Designing a minibinder for bacterial DNA polymerase III PolC-type

The target is bacterial DNA polymerase III PolC-type, possibly a single domain of it, with this sequence: MNDTFVAIDFETADRYRDSACALAMVRVESGRIVHTEHRLIKPPRKSFEFTYIHNITWDMVASEPDFQELWPSMKNMLSGAGFIAAHNASFDRSVLNACCGKSDIKPPSIPFECTVALARKRWKLYPTKLPDVCRYLDIPLNHHEALSDAIACAKIVIAASGNVV

The starting minibinder has this sequence: NYKKWSKEMKKELRKVKKAVKKDEAFVAVVDDLIDIIDESDSPKDAAELMGDYLDEHVLASDKLKKKFKKAVKNGNLEEFMLKLAKKYAQ

Modelled complex:
Amino acid sequence: MNDTFVAIDFETADRYRDSACALAMVRVESGRIVHTEHRLIKPPRKSFEFTYIHNITWDMVASEPDFQELWPSMKNMLSGAGFIAAHNASFDRSVLNACCGKSDIKPPSIPFECTVALARKRWKLYPTKLPDVCRYLDIPLNHHEALSDAIACAKIVIAASGNVV
Amino acid sequence: NYKKWSKEMKKELRKVKKAVKKDEAFVAVVDDLIDIIDESDSPKDAAELMGDYLDEHVLASDKLKKKFKKAVKNGNLEEFMLKLAKKYAQ
Repeated sequence: MNDTFVAIDFETADRYRDSACALAMVRVESGRIVHTEHRLIKPPRKSFEFTYIHNITWDMVASEPDFQELWPSMKNMLSGAGFIAAHNASFDRSVLNACCGKSDIKPPSIPFECTVALARKRWKLYPTKLPDVCRYLDIPLNHHEALSDAIACAKIVIAASGNVV
Repeated sequence: NYKKWSKEMKKELRKVKKAVKKDEAFVAVVDDLIDIIDESDSPKDAAELMGDYLDEHVLASDKLKKKFKKAVKNGNLEEFMLKLAKKYAQ
């Protein structure tokens, strides 16, 4: 049985879905975090509308690779994984698909699992924002930092399967 | 029953999409909501997940989520989303 998954979190520079400026990926195998990746990404436009949320600026990403350059190496994190986890997974799926589309890259066919929906099913937890779930599960969180958010998503899935992180 | 409900909700969202077609970012919001409907199996769960999506990624407001869920229940989804599109375009 495949018990491997990857939790992800994107940060976006502007309101357009192809504007990813950071990606974190956290690979989990057999209930354990085995690998993490956290990369800054040069988005297609200089406009930054969400720096007040995630503290990423154009100057921080101007010399970084763009998504087309980064994705071939980062997609290796998904090898053999059964699903991708994200908090509000429809958003991260939309960002990934838009970035792949802009880069003429075929997006992964692996299904997404939403940790909001999972937390509601497993613990009847309400409200269900990432900080609320993390507080309930006693998971450390530096919210709006991509790696911390992705690690939190990974730990939510691990906890939902009855494992301790 | 969910199939009928989902067709009606997606019809309203497609009207919104046509009305705001020049706003690519809001078109993406509408498309994400359609995906949530397709991946859900009850009106309550779909409305809840769509509300969470809007609260997290469009406007950070529990008040907005509450108004959205009420608009869905009352059959006012198109009107609500068109008003939201104007605010979001700011």

Every structure and binding outcome here is a computed prediction, and nothing has been measured.

Is predicted binding better after Leu49→His, or not? Better, yes. In the starting design, our first reference, Leu49 on the binder's third helix rests against the target's Val116. Histidine keeps that contact and adds a hydrogen bond to the target's Asn88, while the binder's Asp55 settles against target Lys129. The position has both a nonpolar and a polar neighbor, and a ring that can pack and hydrogen bond probably suits it better than leucine. This mutant becomes the reference.

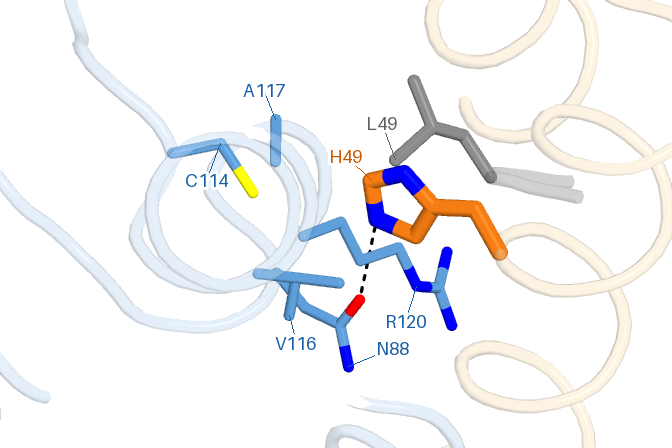
Leu49→His near the target's Asn88, Val116 and Arg120, with the old side chain in gray, the new one in orange and target residues in blue. Throughout, dashed lines are the polar contacts of just the one model drawn; some don't hold up in repeat predictions, and the text doesn't count them.

Is the Asp23→Arg/Asp32→Val/Asp35→Thr mutant expected to bind the target worse? Yes, far worse. In the reference, loop residue Asp23 forms a salt bridge with the target's Arg15, while Asp32 and Asp35 on the second helix pair with its Arg17 and Arg93. Asp32 also touches target Ser90 and hydrogen bonds to Ser94. The mutant cannot be placed on the target with confidence, so we have no new contacts to read. Stripping negative charge from a face that meets arginines is the likely cause, though we cannot divide the blame among the mutations.

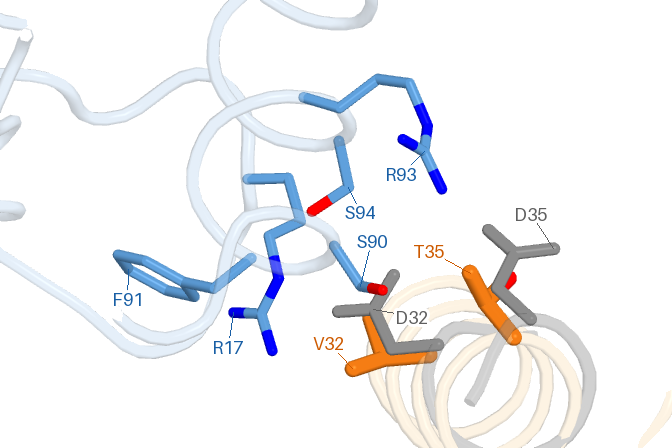
Asp32→Val and Asp35→Thr with the target's Arg17, Ser90, Phe91, Arg93 and Ser94.

In terms of predicted binding, is Lys65→Phe an improvement or a regression over the reference? Neither; it performs on par. Lys65, on the fourth helix, only grazes the target's Pro127, and the phenylalanine only grazes its Arg15. Elsewhere the binder's Leu59 gains contact with target Glu49 and Phe50, while binder Glu48 comes away from target Arg120 and binder Asp62 loses its salt bridge to target Lys129. The pose seems to shift, with gains and losses roughly canceling. We keep Lys65.

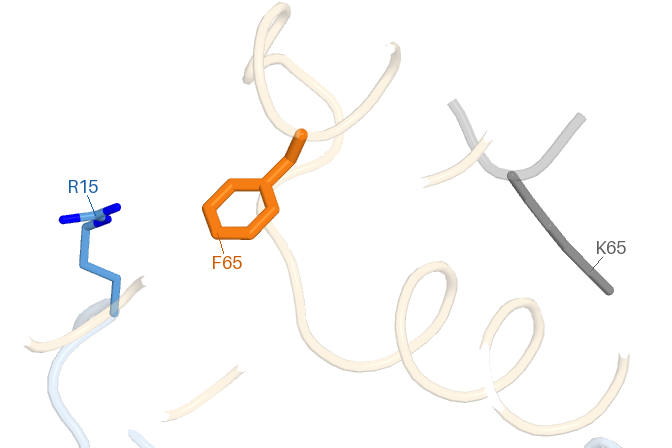
Lys65→Phe and the target's Arg15, with the old binder laid onto the new pose.

What happens to predicted binding if we go with Phe26→Met/Asp45→Thr? It gets much weaker. Position 26, on the second helix, hardly reaches the target's Arg15 with either side chain. Asp45, on the third helix, hydrogen bonds to the target's Tyr126, whereas threonine merely brushes Tyr126 and Arg120. The binder's Asp55 also stops packing against target Lys129. The lost hydrogen bond and charge may explain the drop, but replacing Phe26 could also disturb the binder's own packing. Neither mutation is kept.

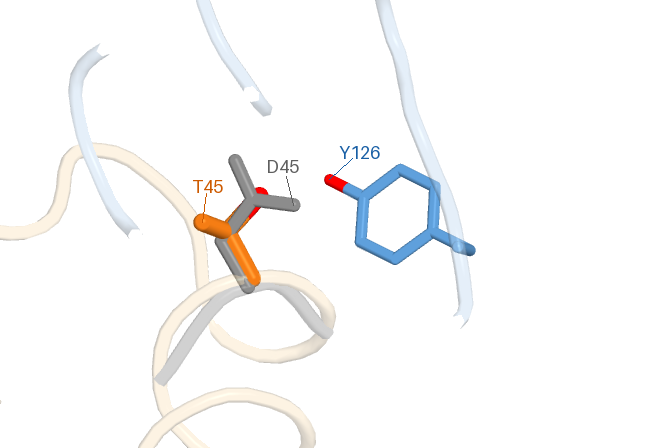
Asp45→Thr beside the target's Tyr126.

Does Ala25→Ile/Lys65→Trp make modelled binding better, or not? It does not; it is far worse. Ala25, on the second helix, lies against the target's Arg15 and Tyr16, and isoleucine still touches both. Tryptophan at 65 trades lysine's faint touch on target Pro127 for no lasting contact. Around them, the binder's salt bridges from Asp23 to target Arg15 and from Asp62 to target Lys129 disappear, as does Glu48's packing on target Arg120. A branched side chain may be too bulky where alanine fits, although this pair cannot rule out the tryptophan. The reference stands.

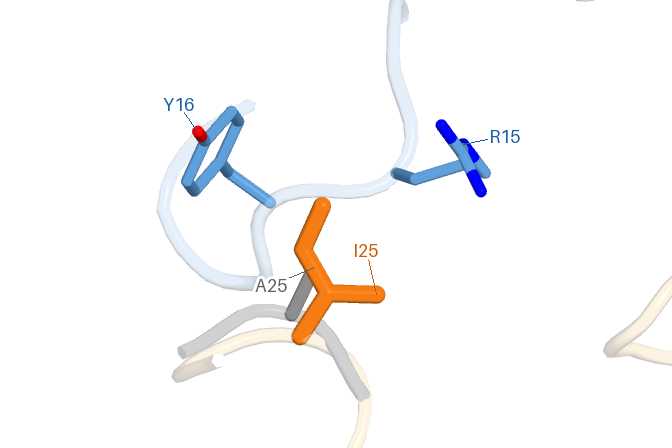
Ala25→Ile against the target's Arg15 and Tyr16.

Is the Asp23→Phe mutant predicted to bind worse? Yes, much worse. The loop aspartate's salt bridge to the target's Arg15 is gone, and phenylalanine finds no stable partner in its place. The binder's Tyr88 gains a backbone hydrogen bond with Arg15, which evidently does not compensate. Together with the earlier mutant carrying arginine here, this suggests that position 23 needs its negative charge, and we keep the aspartate.

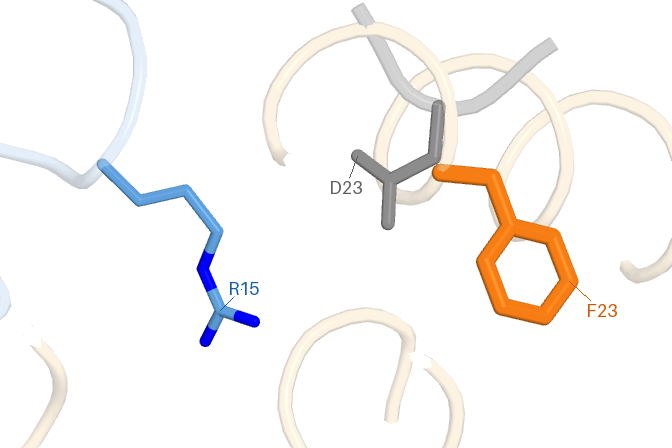
Asp23→Phe beside the target's Arg15.

Is Glu56→Lys a step forward or back for computed binding? A large step back. Glu56, on the third helix, only skims the target's Asn88, His143 and His144, and lysine only skims its His87 and Asn88. Such light contacts do not explain the size of the loss. One possibility is that reversing the charge is unfavorable near a target surface rich in arginine and lysine. Glu56 stays.

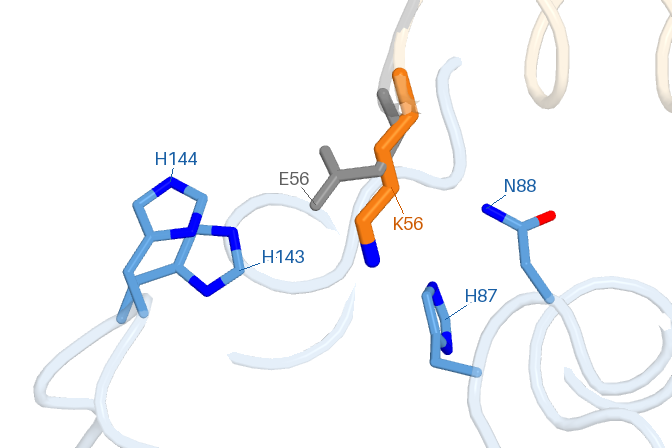
Glu56→Lys near the target's His87, Asn88, His143 and His144.

What does Tyr53→Phe do to predicted binding? Nothing really; it is roughly unchanged. Tyr53, on the third helix, hydrogen bonds to the target's Arg17 and leans on its Phe91. Without the hydroxyl that bond is lost, but the ring still meets Phe91 and now Asn88 too. The binder also gives up Asp32's hydrogen bond to target Ser94 and Asp55's packing on target Lys129. The hydroxyl appears dispensable when the ring remains, but with nothing gained we keep tyrosine.

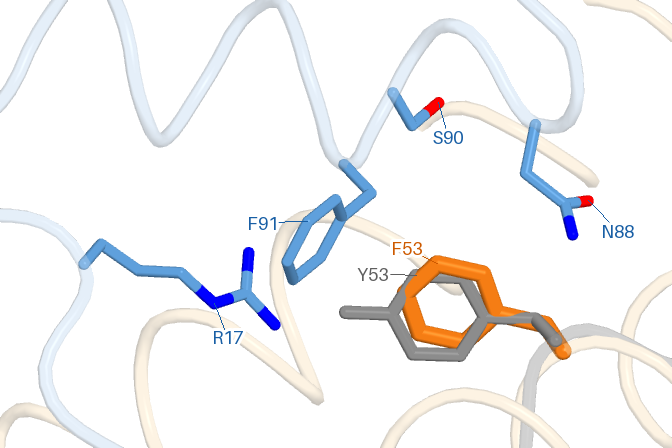
Tyr53→Phe among the target's Arg17, Asn88, Ser90 and Phe91.

Is predicted binding better after Asp32→Gln, or not? Not at all; it is far worse. Aspartate here pairs with the target's Arg17 and also engages its Ser90 and Ser94. With glutamine, no reliable bound arrangement emerges. Glutamine can hydrogen bond, but it is longer and neutral, and the earlier mutant with valine here also lost its placement. Both results point to a short, negatively charged side chain as an anchor, so Asp32 stays.

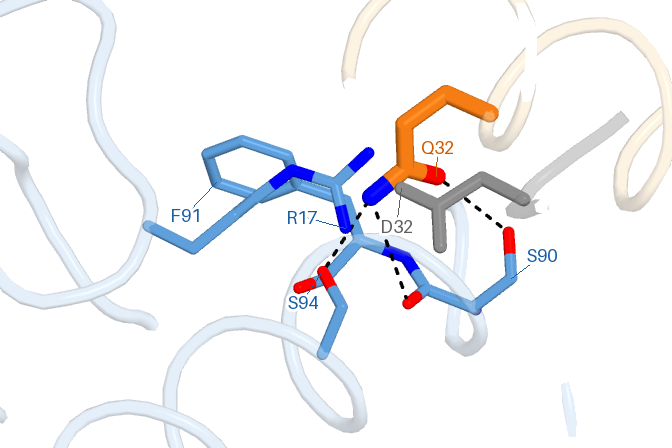
Asp32→Gln with the target's Arg17, Ser90, Phe91 and Ser94.

Is the His57→Tyr mutant expected to bind worse? No, better. His57, on the third helix, sits against the target's Asn88 and Phe91, and tyrosine has the same partners. No new contact accounts for the gain, though the larger ring may cover Phe91 and its surroundings more fully. This mutant becomes the reference, now carrying His49 and Tyr57.

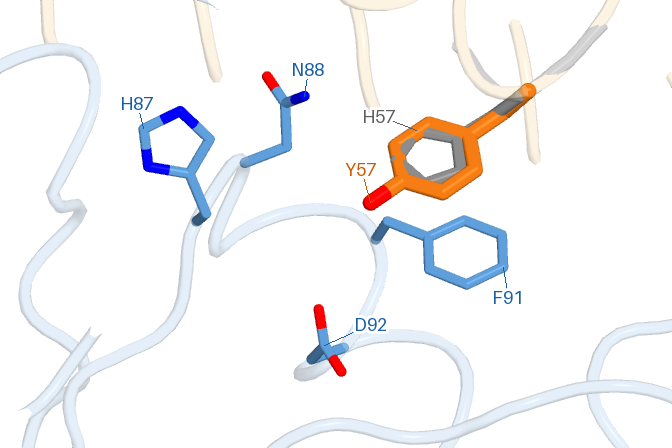
His57→Tyr near the target's His87, Asn88, Phe91 and Asp92.

For predicted binding, is Ala25→Leu an improvement or a regression? A large regression. Alanine nestles against the target's Arg15 and Tyr16, but leucine keeps only Arg15. The binder also loses the salt bridges from Asp23 to target Arg15 and from Asp55 to target Lys129, along with Asp32's hydrogen bond to target Ser94. This time the mutation at 25 acts alone, and it echoes the isoleucine result. Extra bulk probably pushes the helix out of its seat, so we keep alanine.

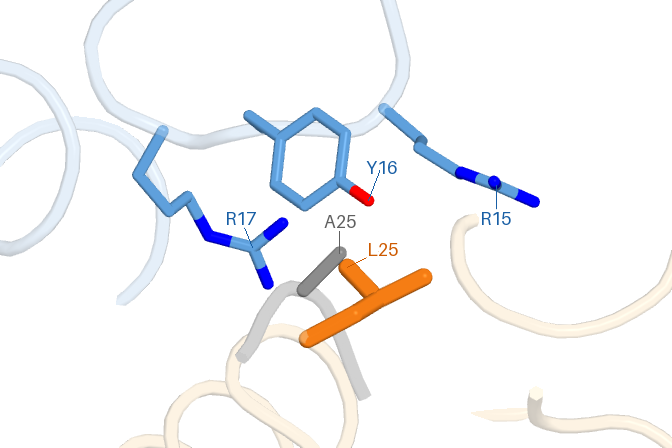
Ala25→Leu against the target's Arg15, Tyr16 and Arg17.

What happens to modelled binding if we go with Tyr88→Gln? Very little; it stays about the same. The binder's Tyr88, on the fifth helix, lies against the target's Arg15, which glutamine scarcely reaches. Aromatic rings often pack well against arginine, but this contact seems to contribute little. The reference keeps its tyrosine.

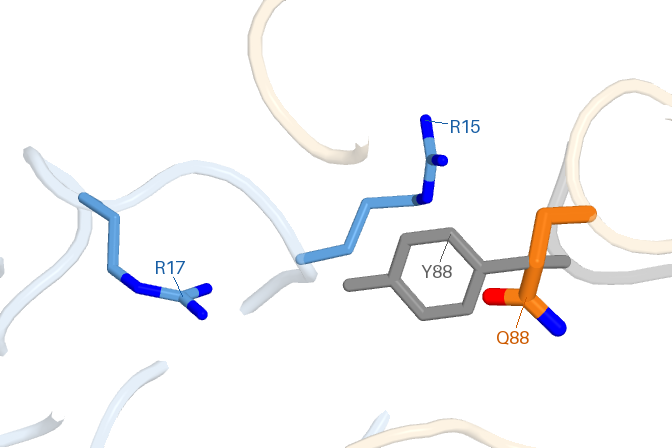
The binder's Tyr88→Gln mutation near the target's Arg15 and Arg17.

Is predicted binding better after Glu48→Asp/Asp52→Glu/Asp55→Glu, or not? Yes, it is better. All three lie on the third helix and keep their charge, changing only in length. Glu48 packs on the target's Arg120 and Tyr126, while the shorter aspartate leaves Tyr126 and forms a salt bridge with Arg120. Glutamate at 52 retains the bridge to Arg120 and reaches farther, lying along the target's loop at Pro127, Thr128 and Lys129 and hydrogen bonding to the Thr128 backbone. Position 55 keeps its bridge to Lys129 but no longer packs on it.

Elsewhere, binder Asp45 gains a salt bridge to target Arg120 and binder Asp35 packs on target Ser90. On the other hand, binder Lys65 comes close to the like-charged Arg120, and binder Tyr53 leaves target Phe91. Glu52 adds the most visible contacts, but no mutant isolates its effect. All three mutations enter the reference.

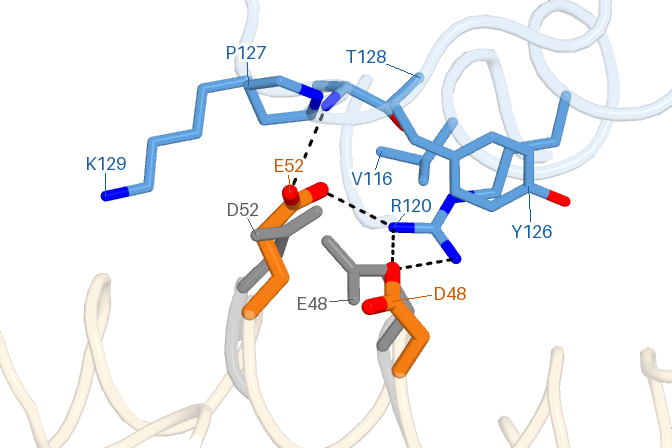
Asp52→Glu and Glu48→Asp with the target's Val116, Arg120 and the loop from Tyr126 to Lys129.

Is the Glu39→Leu/Lys44→Glu mutant predicted to bind worse? No, it comes out better. Glu39, on the second helix, forms a salt bridge with the target's Arg93. Leucine gives that up and instead packs on the target's Cys114 and Ala117, small nonpolar residues that suit a hydrocarbon side chain. Position 44, on the third helix, has no lasting target contact before or after, and binder Asp48 stops packing on target Arg120. The new hydrophobic contact is a plausible source of the gain, but Glu44 could also help by removing positive charge near a basic surface. Both mutations enter the reference.

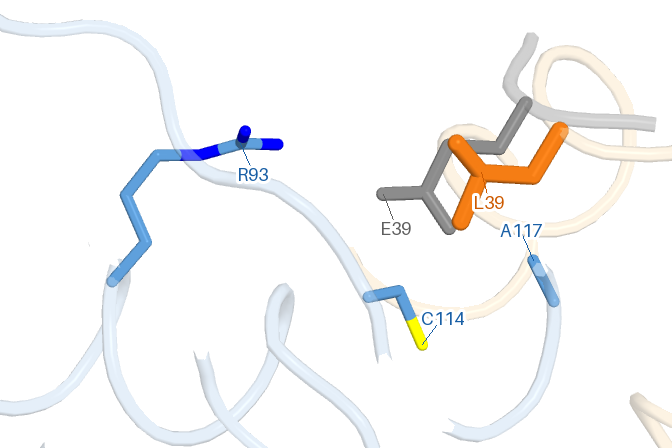
Glu39→Leu near the target's Arg93, Cys114 and Ala117.

Is Asp35→Ala an improvement or a regression in expected binding? Neither; the two are about level. Asp35, on the second helix, packs on and hydrogen bonds to the target's Ser90 and forms a salt bridge with its Arg93. Alanine makes only glancing contact with either. The contacts alone would suggest a loss, but these polar interactions may do little more than repay the cost of shedding water. We keep Asp35.

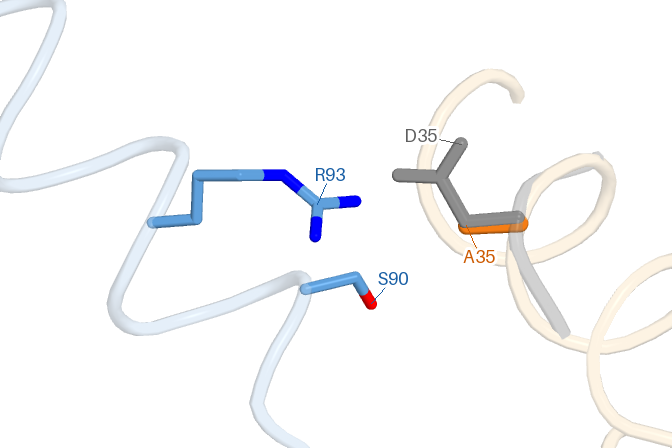
Asp35→Ala beside the target's Ser90 and Arg93.

The best design overall carries Glu39→Leu/Lys44→Glu/Glu48→Asp/Leu49→His/Asp52→Glu/Asp55→Glu/His57→Tyr. It is predicted to bind far better than the starting design, and its interface is modelled with confidence.

Its sequence is: NYKKWSKEMKKELRKVKKAVKKDEAFVAVVDDLIDIIDLSDSPEDAADHMGEYLEEYVLASDKLKKKFKKAVKNGNLEEFMLKLAKKYAQ

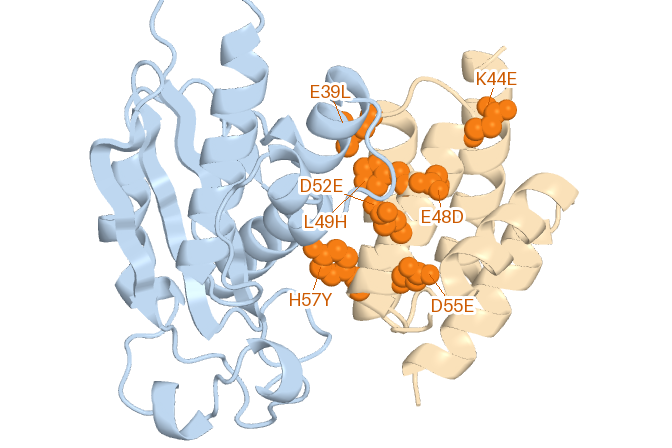
The whole final complex, with the target in pale blue, the binder in pale orange and the side chains that differ from the start as orange spheres.

For this target, the predictions favor a binder whose second and third helices present acidic side chains to the target's arginines and lysine. On one side, binder Asp23 and Asp32 pair with target Arg15 and Arg17, and position 25 does best as a small alanine against target Arg15 and Tyr16. On the other, binder Asp45, Asp48, Glu52 and Glu55 are favored as a group around target Arg120 and the loop from Tyr126 to Lys129, where length appears to matter as well as charge.

Between these charged patches, the predictions favor histidine at binder position 49 to reach target Asn88 and Val116, and tyrosine at 57 against target Asn88 and Phe91. Leucine at 39, against target Cys114 and Ala117, is favored in combination with Glu44. The binder's Asp35, Tyr53, Lys65 and Tyr88 each tolerate the single substitution tried on its own. The predictions argue against removing the charge at 23 or 32, adding bulk at 25, placing lysine at 56, or combining Phe26→Met with Asp45→Thr.